# Side-chain swaps in an antibody Fv against a Comamonas DUF4224 domain-containing protein

The target, a DUF4224 domain-containing protein from Comamonas (residues unprefixed): MAEFLTSQERRELTGFAWRGKQADWLRSKGLPFKTDGSRLIVLRTHVHQWLAGKKFSGGGGVNLGAIK

The starting Fv (heavy chain H:, light chain L:, each numbered sequentially): VH: QVQLVQSGGEVKKPGASVKVSCKASGYTFTKYWISWVRQAPGQGLEWMGWINPKNGLTNYEQKFQGRVTMTTDTSTGTAYMELRSLTSDDTAVYYCAREKLPGGGGGGSDDMDVWGQGTTVTVSS VL: DIQLTQSPDSLAVSLGERATINCKSSQSSSLSEFLPFALAWYQQKPGQPPKLLIYWASKRASGVPDRFSGSGSGTDFTLTISSLQAEDVAVYYCQQDLIFPYTFGGGTKVDIK

Modelled complex:
């Protein structure tokens, strides 16, 4: 399995084609993501953990979303 | 306790609009997303879309895009669904249902755990 | 879109006997590997709204009797009522909320034989 969600997988999960709205959805749901230029990166392992009930707060999640 | 109470049934003519209300009580309204689901007579459940009351973010199933508007009034804890350009195919019971917004996780906990009583909308000429 | 196909469309079961309802998802995405974490079952009695019965494919919602159980993995899921009671006469729907748009199965009507 790929390390990151594909563009299609992000659309299916969030229901949005536009990365800005995808980010709004991810933020509202508490799923960590990163931006790299115009790319929106979501780790597949984070989706698994989030679905299994893990809360992403305080620790490394915000740092993982840092913009370069 | 936790409760969603919907507005009363309506009879409409083709081409009209309907706006159904859903009053929430017993919980923090902005913490939970609201979905709308409809059921035509003798048919199954059809998901229409959701709204996040905290920021107004919505998304609609494609067949309703352009005809539906979902809104909330956080001061009264009320969700609204407006469906425009009604046809007889829109005759159905319309439900609001609460989805849990994850506080940093738990996508599986977004199931619809509290439902309104339903609002019957009849579209006839 | 994920389509959920339920079988049978209806069944009649004697009181106290086992009822088994199946739900099968279409394969449409690599995200489908996570479907068990987003698969739910709802019970709907005549004239009432749906009621959440099972979530995460197998977890009973609060207040649901233990005669109701869910199982399954991959694309195949099952709801079992181990000993049918009179109050269990209803239509049962599976539902997924992993892949937008969220979808319901077509329903399975359970009656007493």
């Amino acid at each position: 399995m790929a390390e990151f969600l594909t563009s299609q997988e992000r659309r299916e999960l969030t229901g949005f084609a536009w990365r800005g709205k995808q980010a709004d959805w991810l933020r509202s749901k508490g799923l960590p993501f990163k931006t790299d230029g115009s790319r929106l990166i979501v780790l597949r392992t984070h989706v698994h953990q989030w679905l299994a009930g893990k809360k992403f707060s305080g620790g490394g999640g915000v740092n993982l979303g840092a913009i370069k | 306790q936790v409760q969603l109470v919907q507005s009363g049934g309506e009879v409409k003519k083709p081409g009209a609009s309907v706006k159904v209300s859903c009053k929430a009580s017993g919980y923090t309204f902005t913490k939970y997303w609201i979905s709308w689901v409809r059921q035509a007579p003798g048919q199954g459940l059809e998901w229409m879309g959701w709204i996040n009351p905290k920021n107004g973010l919505t998304n609609y199933e494609q067949k309703f895009q352009g005809r539906v508007t979902m809104t909330t009034d956080t001061s009264t804890g009320t969700a609204y669904m407006e469906l425009r350009s009604l046809t007889s195919d829109d005759t159905a019971v319309y439900y609001c249902a609460r989805e849990k917004l994850p506080g940093g996780g738990g996508g599986g906990s977004d199931d619809m755990d509290v439902w309104g009583q339903g609002t019957t909308v009849t579209v006839s000429s | 879109d994920i389509q959920l196909t339920q079988s049978p469309d209806s069944l009649a079961v004697s009181l106290g006997e086992r009822a088994t309802i199946n739900c099968k998802s279409s394969q449409s995405s690599s995200l489908s590997e996570f479907l068990p974490f987003a698969l739910a079952w709802y019970q709907q009695k005549p004239g009432q709204p749906p009621k959440l019965l099972i979530y995460w494919a197998s977890k009973r919602a609060s207040g649901v009797p233990d005669r109701f159980s869910g199982s399954g993995s991959g694309t195949d899921f099952t709801l079992t009522i181990s000993s049918l009671q009179a109050e269990d006469v209803a239509v049962y729907y599976c539902q997924q909320d992993l892949i937008f748009p969220y979808t319901f199965g077509g329903g399975t009507k359970v009656d007493i034989k």

All structures and outcomes here are computed predictions, untested by experiment.

## L:F100H

The predicted call on L:F100H, in CDR-L3, is better binding. The phenylalanine rests against target G15, with its backbone hydrogen-bonded to that of E12. Histidine keeps these contacts, reaches T14, and adds hydrogen bonds to the backbone of E12, L13 and G15, although H:P102 loses touch with K29. A polar ring probably suits the backbone groups left exposed where the target helix ends. This candidate becomes the template, the design on which further swaps are made.

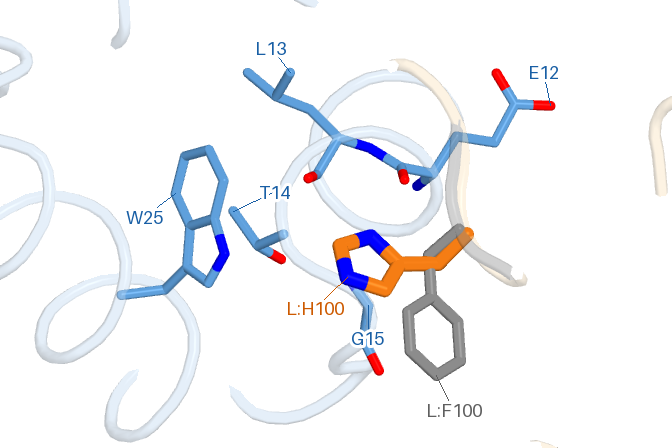
L:F100H beside target E12, L13, T14, G15 and W25, with the old side chain gray, the new one orange and the target blue. Here and below, any dashes link polar atoms that lie close in one sampled model; the text counts only contacts that most of the models share.

## H:L101F and L:I99L

Once H:L101F and L:I99L are made, the predicted interaction is about as strong as the template's. In CDR-H3, phenylalanine gives up the leucine's contact with K29, while in CDR-L3 leucine meets E12 as isoleucine does. L:L31 also loses L13. These losses appear to cost little, but neither swap is kept.

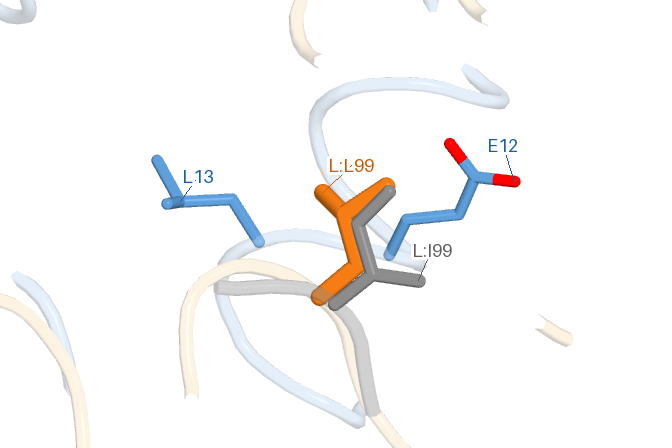
L:I99L beside target E12 and L13.

## L:F34N

If L:F34N is made, binding is likely to be far poorer. This CDR-L1 phenylalanine lies against R44, V47, H48 and L51 on a target helix, and with asparagine the complex cannot be modelled reliably. A small polar amide is presumably a poor cover for this largely nonpolar patch.

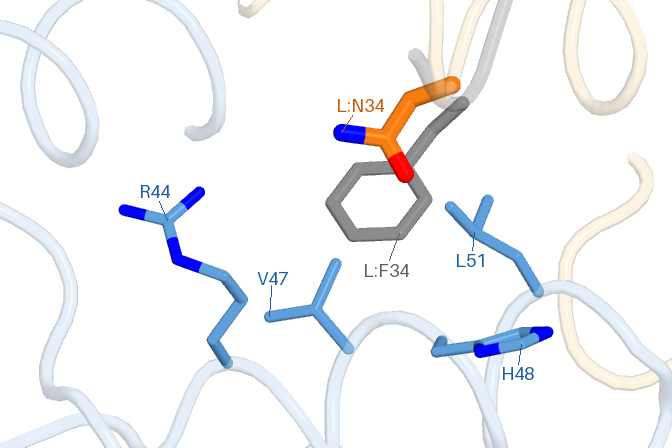
L:F34N overlaid on the template's pose, with target R44, V47, H48 and L51.

## L:S29H

For L:S29H, the call is much weaker predicted binding. The CDR-L1 serine hydrogen-bonds to E12, whereas the histidine candidate finds no dependable placement. Histidine can also donate a hydrogen bond, so the difficulty may lie in its size and geometry.

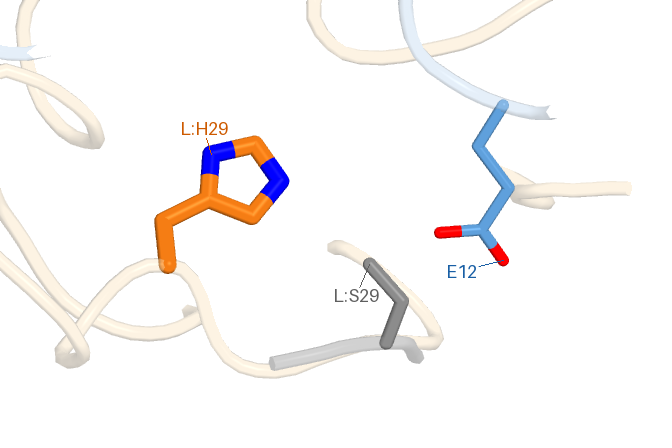
L:S29H overlaid on the template's pose, with target E12.

## H:W50Y and L:L31S

Once H:W50Y and L:L31S are made, the modelled interaction is severely undermined. In the template, H:W50 of CDR-H2 sits against F16 and W25, and L:L31 of CDR-L1 against E9 and L13. The candidate's binding mode is uncertain. Both swaps remove nonpolar surface, and either could be responsible.

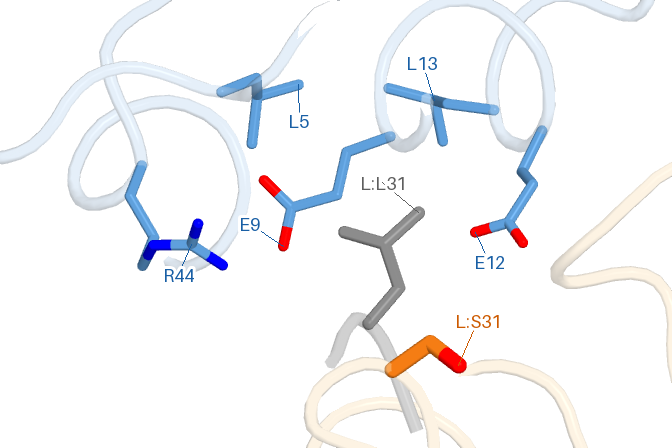
L:L31S overlaid on the template's pose, with target L5, E9, E12, L13 and R44.

## H:W33F and L:F34W

If H:W33F and L:F34W are made, binding is likely to be better. In CDR-H1, the smaller ring keeps S28 and K29 but releases W25, which L:H100 now touches. In CDR-L1, tryptophan retains R44, V47, H48 and L51 and extends to L5. Wider coverage of that patch is a plausible source of the gain, though the swaps are not tested separately. Both join the template.

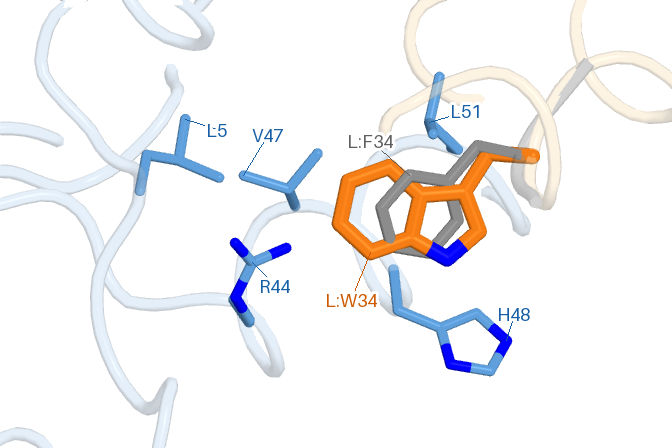
L:F34W beside target L5, R44, V47, H48 and L51.

## L:W34L and L:H100F

The call on L:W34L with L:H100F is a large fall in predicted binding. Leucine reaches only H48 and L51, abandoning L5, R44 and V47. Phenylalanine keeps the backbone bond to E12 and the contact with G15, but loses the histidine's additional hydrogen bonds, along with T14 and W25. Both changes thin the interface, and their shares of the decline cannot be separated.

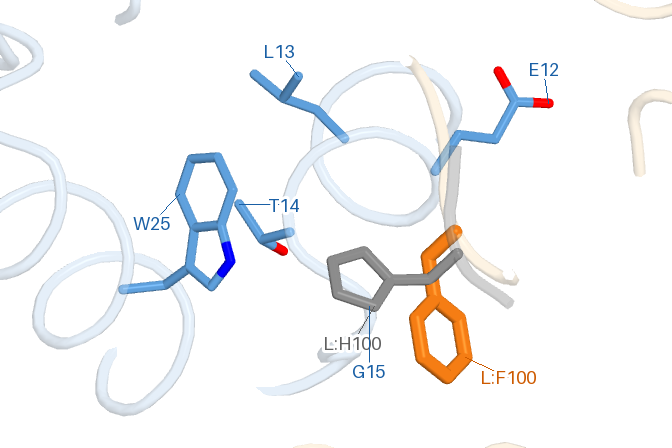
L:H100F beside target E12, L13, T14, G15 and W25.

## L:H100Y

Once L:H100Y is made, the predicted interaction is greatly weakened. Histidine fits against the backbone from E12 to G15, but tyrosine yields no trustworthy complex. Since phenylalanine is accommodated here, the extra hydroxyl may make the side chain too long for the site.

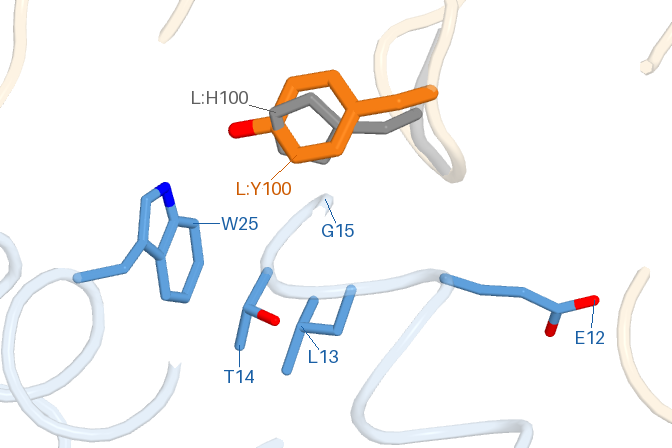
L:H100Y overlaid on the template's pose, with target E12, L13, T14, G15 and W25.

## L:S29K and L:F37W

If L:S29K and L:F37W are made, both in CDR-L1, binding is likely to be much poorer. The Fv shifts on the target. Lysine forms no lasting contact in place of the serine's bond to E12, despite its complementary charge, and L:S30 loses its bond to E9. Tryptophan meets V62 instead of the phenylalanine's H48, L51 and A52. Either larger side chain might force the rearrangement.

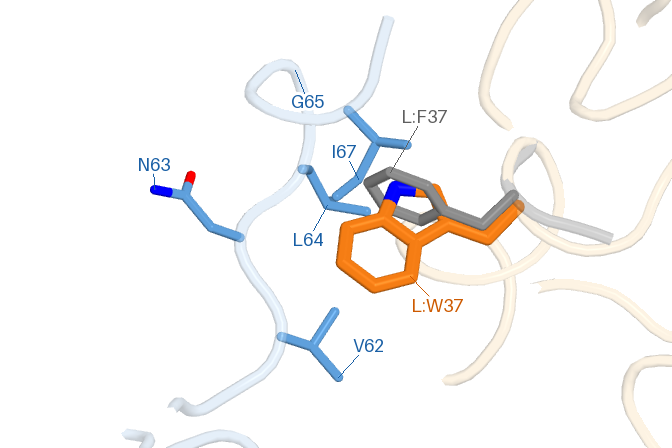
L:F37W with the template overlaid on the new pose, near target V62, N63, L64, G65 and I67.

## H:W50N and H:N59T

For H:W50N with H:N59T, the predicted call is far worse. In the template, these CDR-H2 residues both touch F16, with H:W50 also on W25 and H:N59 bonded to the backbone of G15. In the candidate's displaced pose, both hydrogen-bond to S57 and the threonine touches F56, while H:L57 loses K21 and L:W34 loses L5. The new polar contacts seem a poor exchange for the aromatic packing.

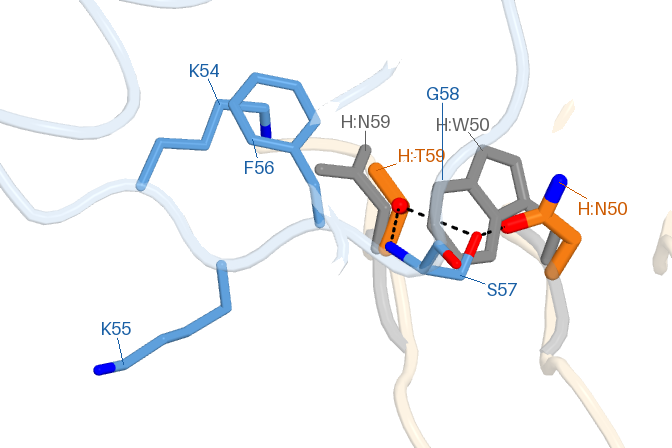
H:N59T and H:W50N with the template overlaid on the new pose, near target K54, K55, F56, S57 and G58.

## H:G105Q

Once H:G105Q is made, the predicted interaction is essentially preserved. Neither residue holds a stable target contact from this glycine-rich stretch of CDR-H3, which probably explains the indifference. The template keeps its glycine.

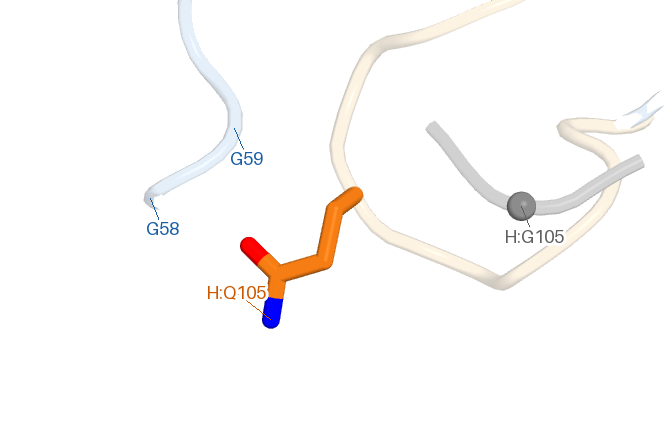
H:G105Q with the template overlaid on the new pose, near target G58 and G59.

## L:S28I and L:S29H

If L:S28I and L:S29H are made, binding is likely to be far weaker. Isoleucine loses the faint contact of L:S28 with E12, and histidine only grazes the glutamate to which L:S29 is bonded. The Fv moves, separating L:W56 from A52 and breaking a bond from L:H100 to the E12 backbone. L:S29H alone also fares very poorly, so it may suffice to explain this result.

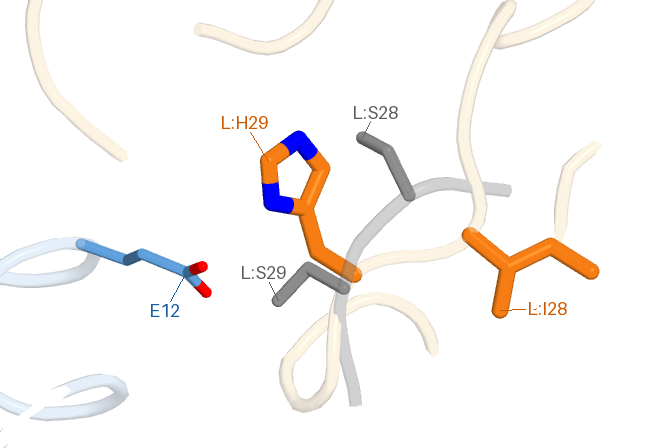
L:S29H and L:S28I beside target E12.

## H:N55D and L:L98M

The call on H:N55D with L:L98M is worse predicted binding. Aspartate in CDR-H2 brushes S28 as asparagine does, and methionine in CDR-L3 takes over the leucine's contact with L51. The contacts do not explain the decline, and both swaps are dropped.

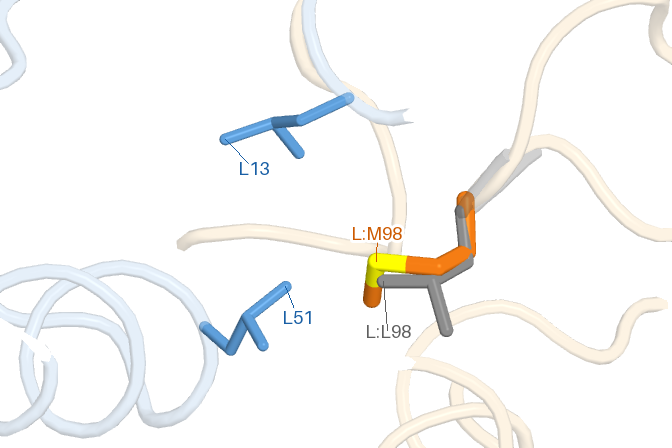
L:L98M beside target L13 and L51.

## L:E33Q and L:A38R

Once L:E33Q and L:A38R are made, the predicted interaction is strengthened. Neither original CDR-L1 residue engages the target steadily. Glutamine now lightly touches M1, arginine lies against L51, and L:W34 gains a hydrogen bond to H48. Meanwhile, H:D110 loses a salt bridge with K29 and L:H100 leaves W25. The arginine's aliphatic stem may help enclose L51, but the gain belongs to the pair, and both enter the template.

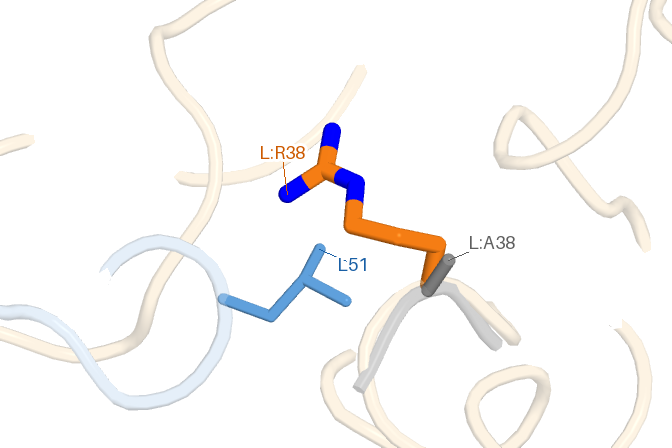
L:A38R beside target L51.

## L:L31R

If L:L31R is made, binding is likely to be much poorer. Leucine nestles against E9 and L13, and arginine leaves the binding mode unresolved. Although glutamates lie nearby, the site appears to prefer a compact hydrophobe, which also fits the result for the pair containing L:L31S.

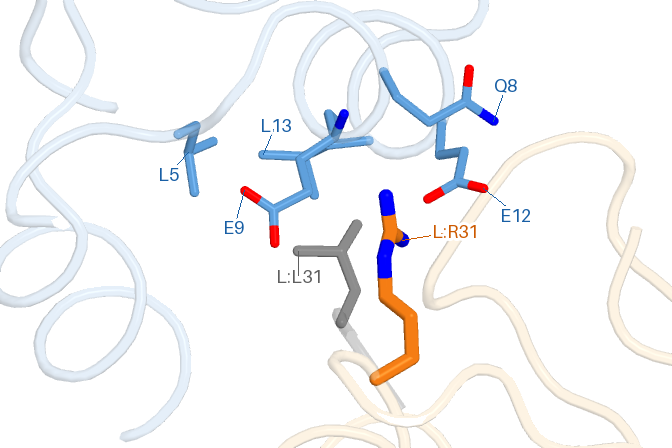
L:L31R overlaid on the template's pose, with target L5, Q8, E9, E12 and L13.

## H:W50N

For H:W50N alone, the call is a steep drop in predicted binding, with no credible docking arrangement. This isolates the importance of the tryptophan, whose broad ring system probably covers F16 and W25 as a small amide cannot.

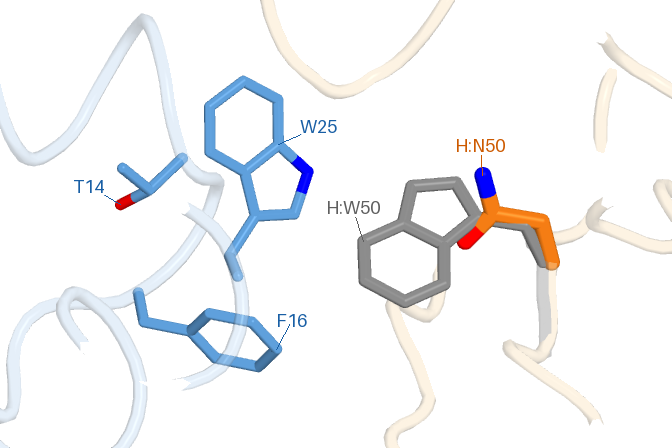
H:W50N overlaid on the template's pose, with target T14, F16 and W25.

## H:W50I and L:S29N

Once H:W50I and L:S29N are made, the modelled interaction is badly undermined. The swaps replace both the ring against F16 and W25 and the hydroxyl bonded to E12, and no reliable complex emerges. Isoleucine stays hydrophobic and asparagine polar, so shape may matter too, though the loss cannot be assigned to either.

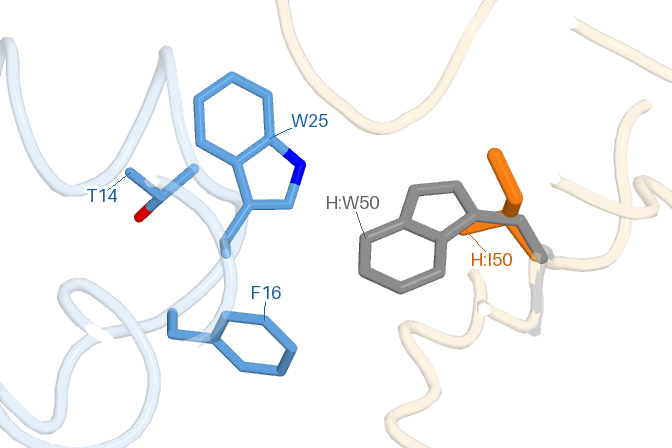
H:W50I overlaid on the template's pose, with target T14, F16 and W25.

## The resulting design and what the target favors

The best design carries H:W33F, L:E33Q, L:F34W, L:A38R and L:F100H. Its interface is modelled with confidence, and it is predicted to bind far better than the starting Fv.

The final sequence: VH: QVQLVQSGGEVKKPGASVKVSCKASGYTFTKYFISWVRQAPGQGLEWMGWINPKNGLTNYEQKFQGRVTMTTDTSTGTAYMELRSLTSDDTAVYYCAREKLPGGGGGGSDDMDVWGQGTTVTVSS VL: DIQLTQSPDSLAVSLGERATINCKSSQSSSLSQWLPFRLAWYQQKPGQPPKLLIYWASKRASGVPDRFSGSGSGTDFTLTISSLQAEDVAVYYCQQDLIHPYTFGGGTKVDIK

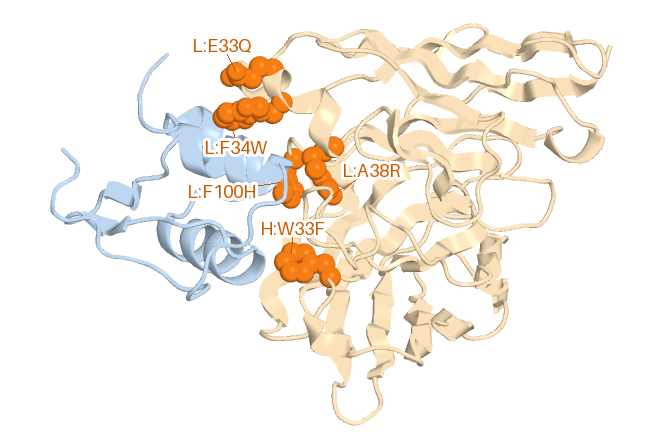
The whole final complex, with the target pale blue, the binder pale orange and side chains that differ from the start as orange spheres.

The predictions favor large aromatics on two target surfaces: tryptophan at H:50 against F16 and W25, and tryptophan at L:34, where phenylalanine also serves, against the patch formed by L5, R44, V47, H48 and L51. L:F37, L:L98 and L:R38 complete the packing around L51. Along the helix bearing E9 and E12, the preference is for precise fit, with serine at L:29 bonding to E12, leucine at L:31 against L13, and histidine at L:100 engaging the backbone at the helix end. H:F33 sits against S28 and K29, while H:101, L:99 and H:105 appear more tolerant.

The predictions argue against small polar residues at H:50 or L:34, larger side chains at L:29, tyrosine at L:100, and positive charge placed at L:29 or L:31 merely because a target glutamate is close.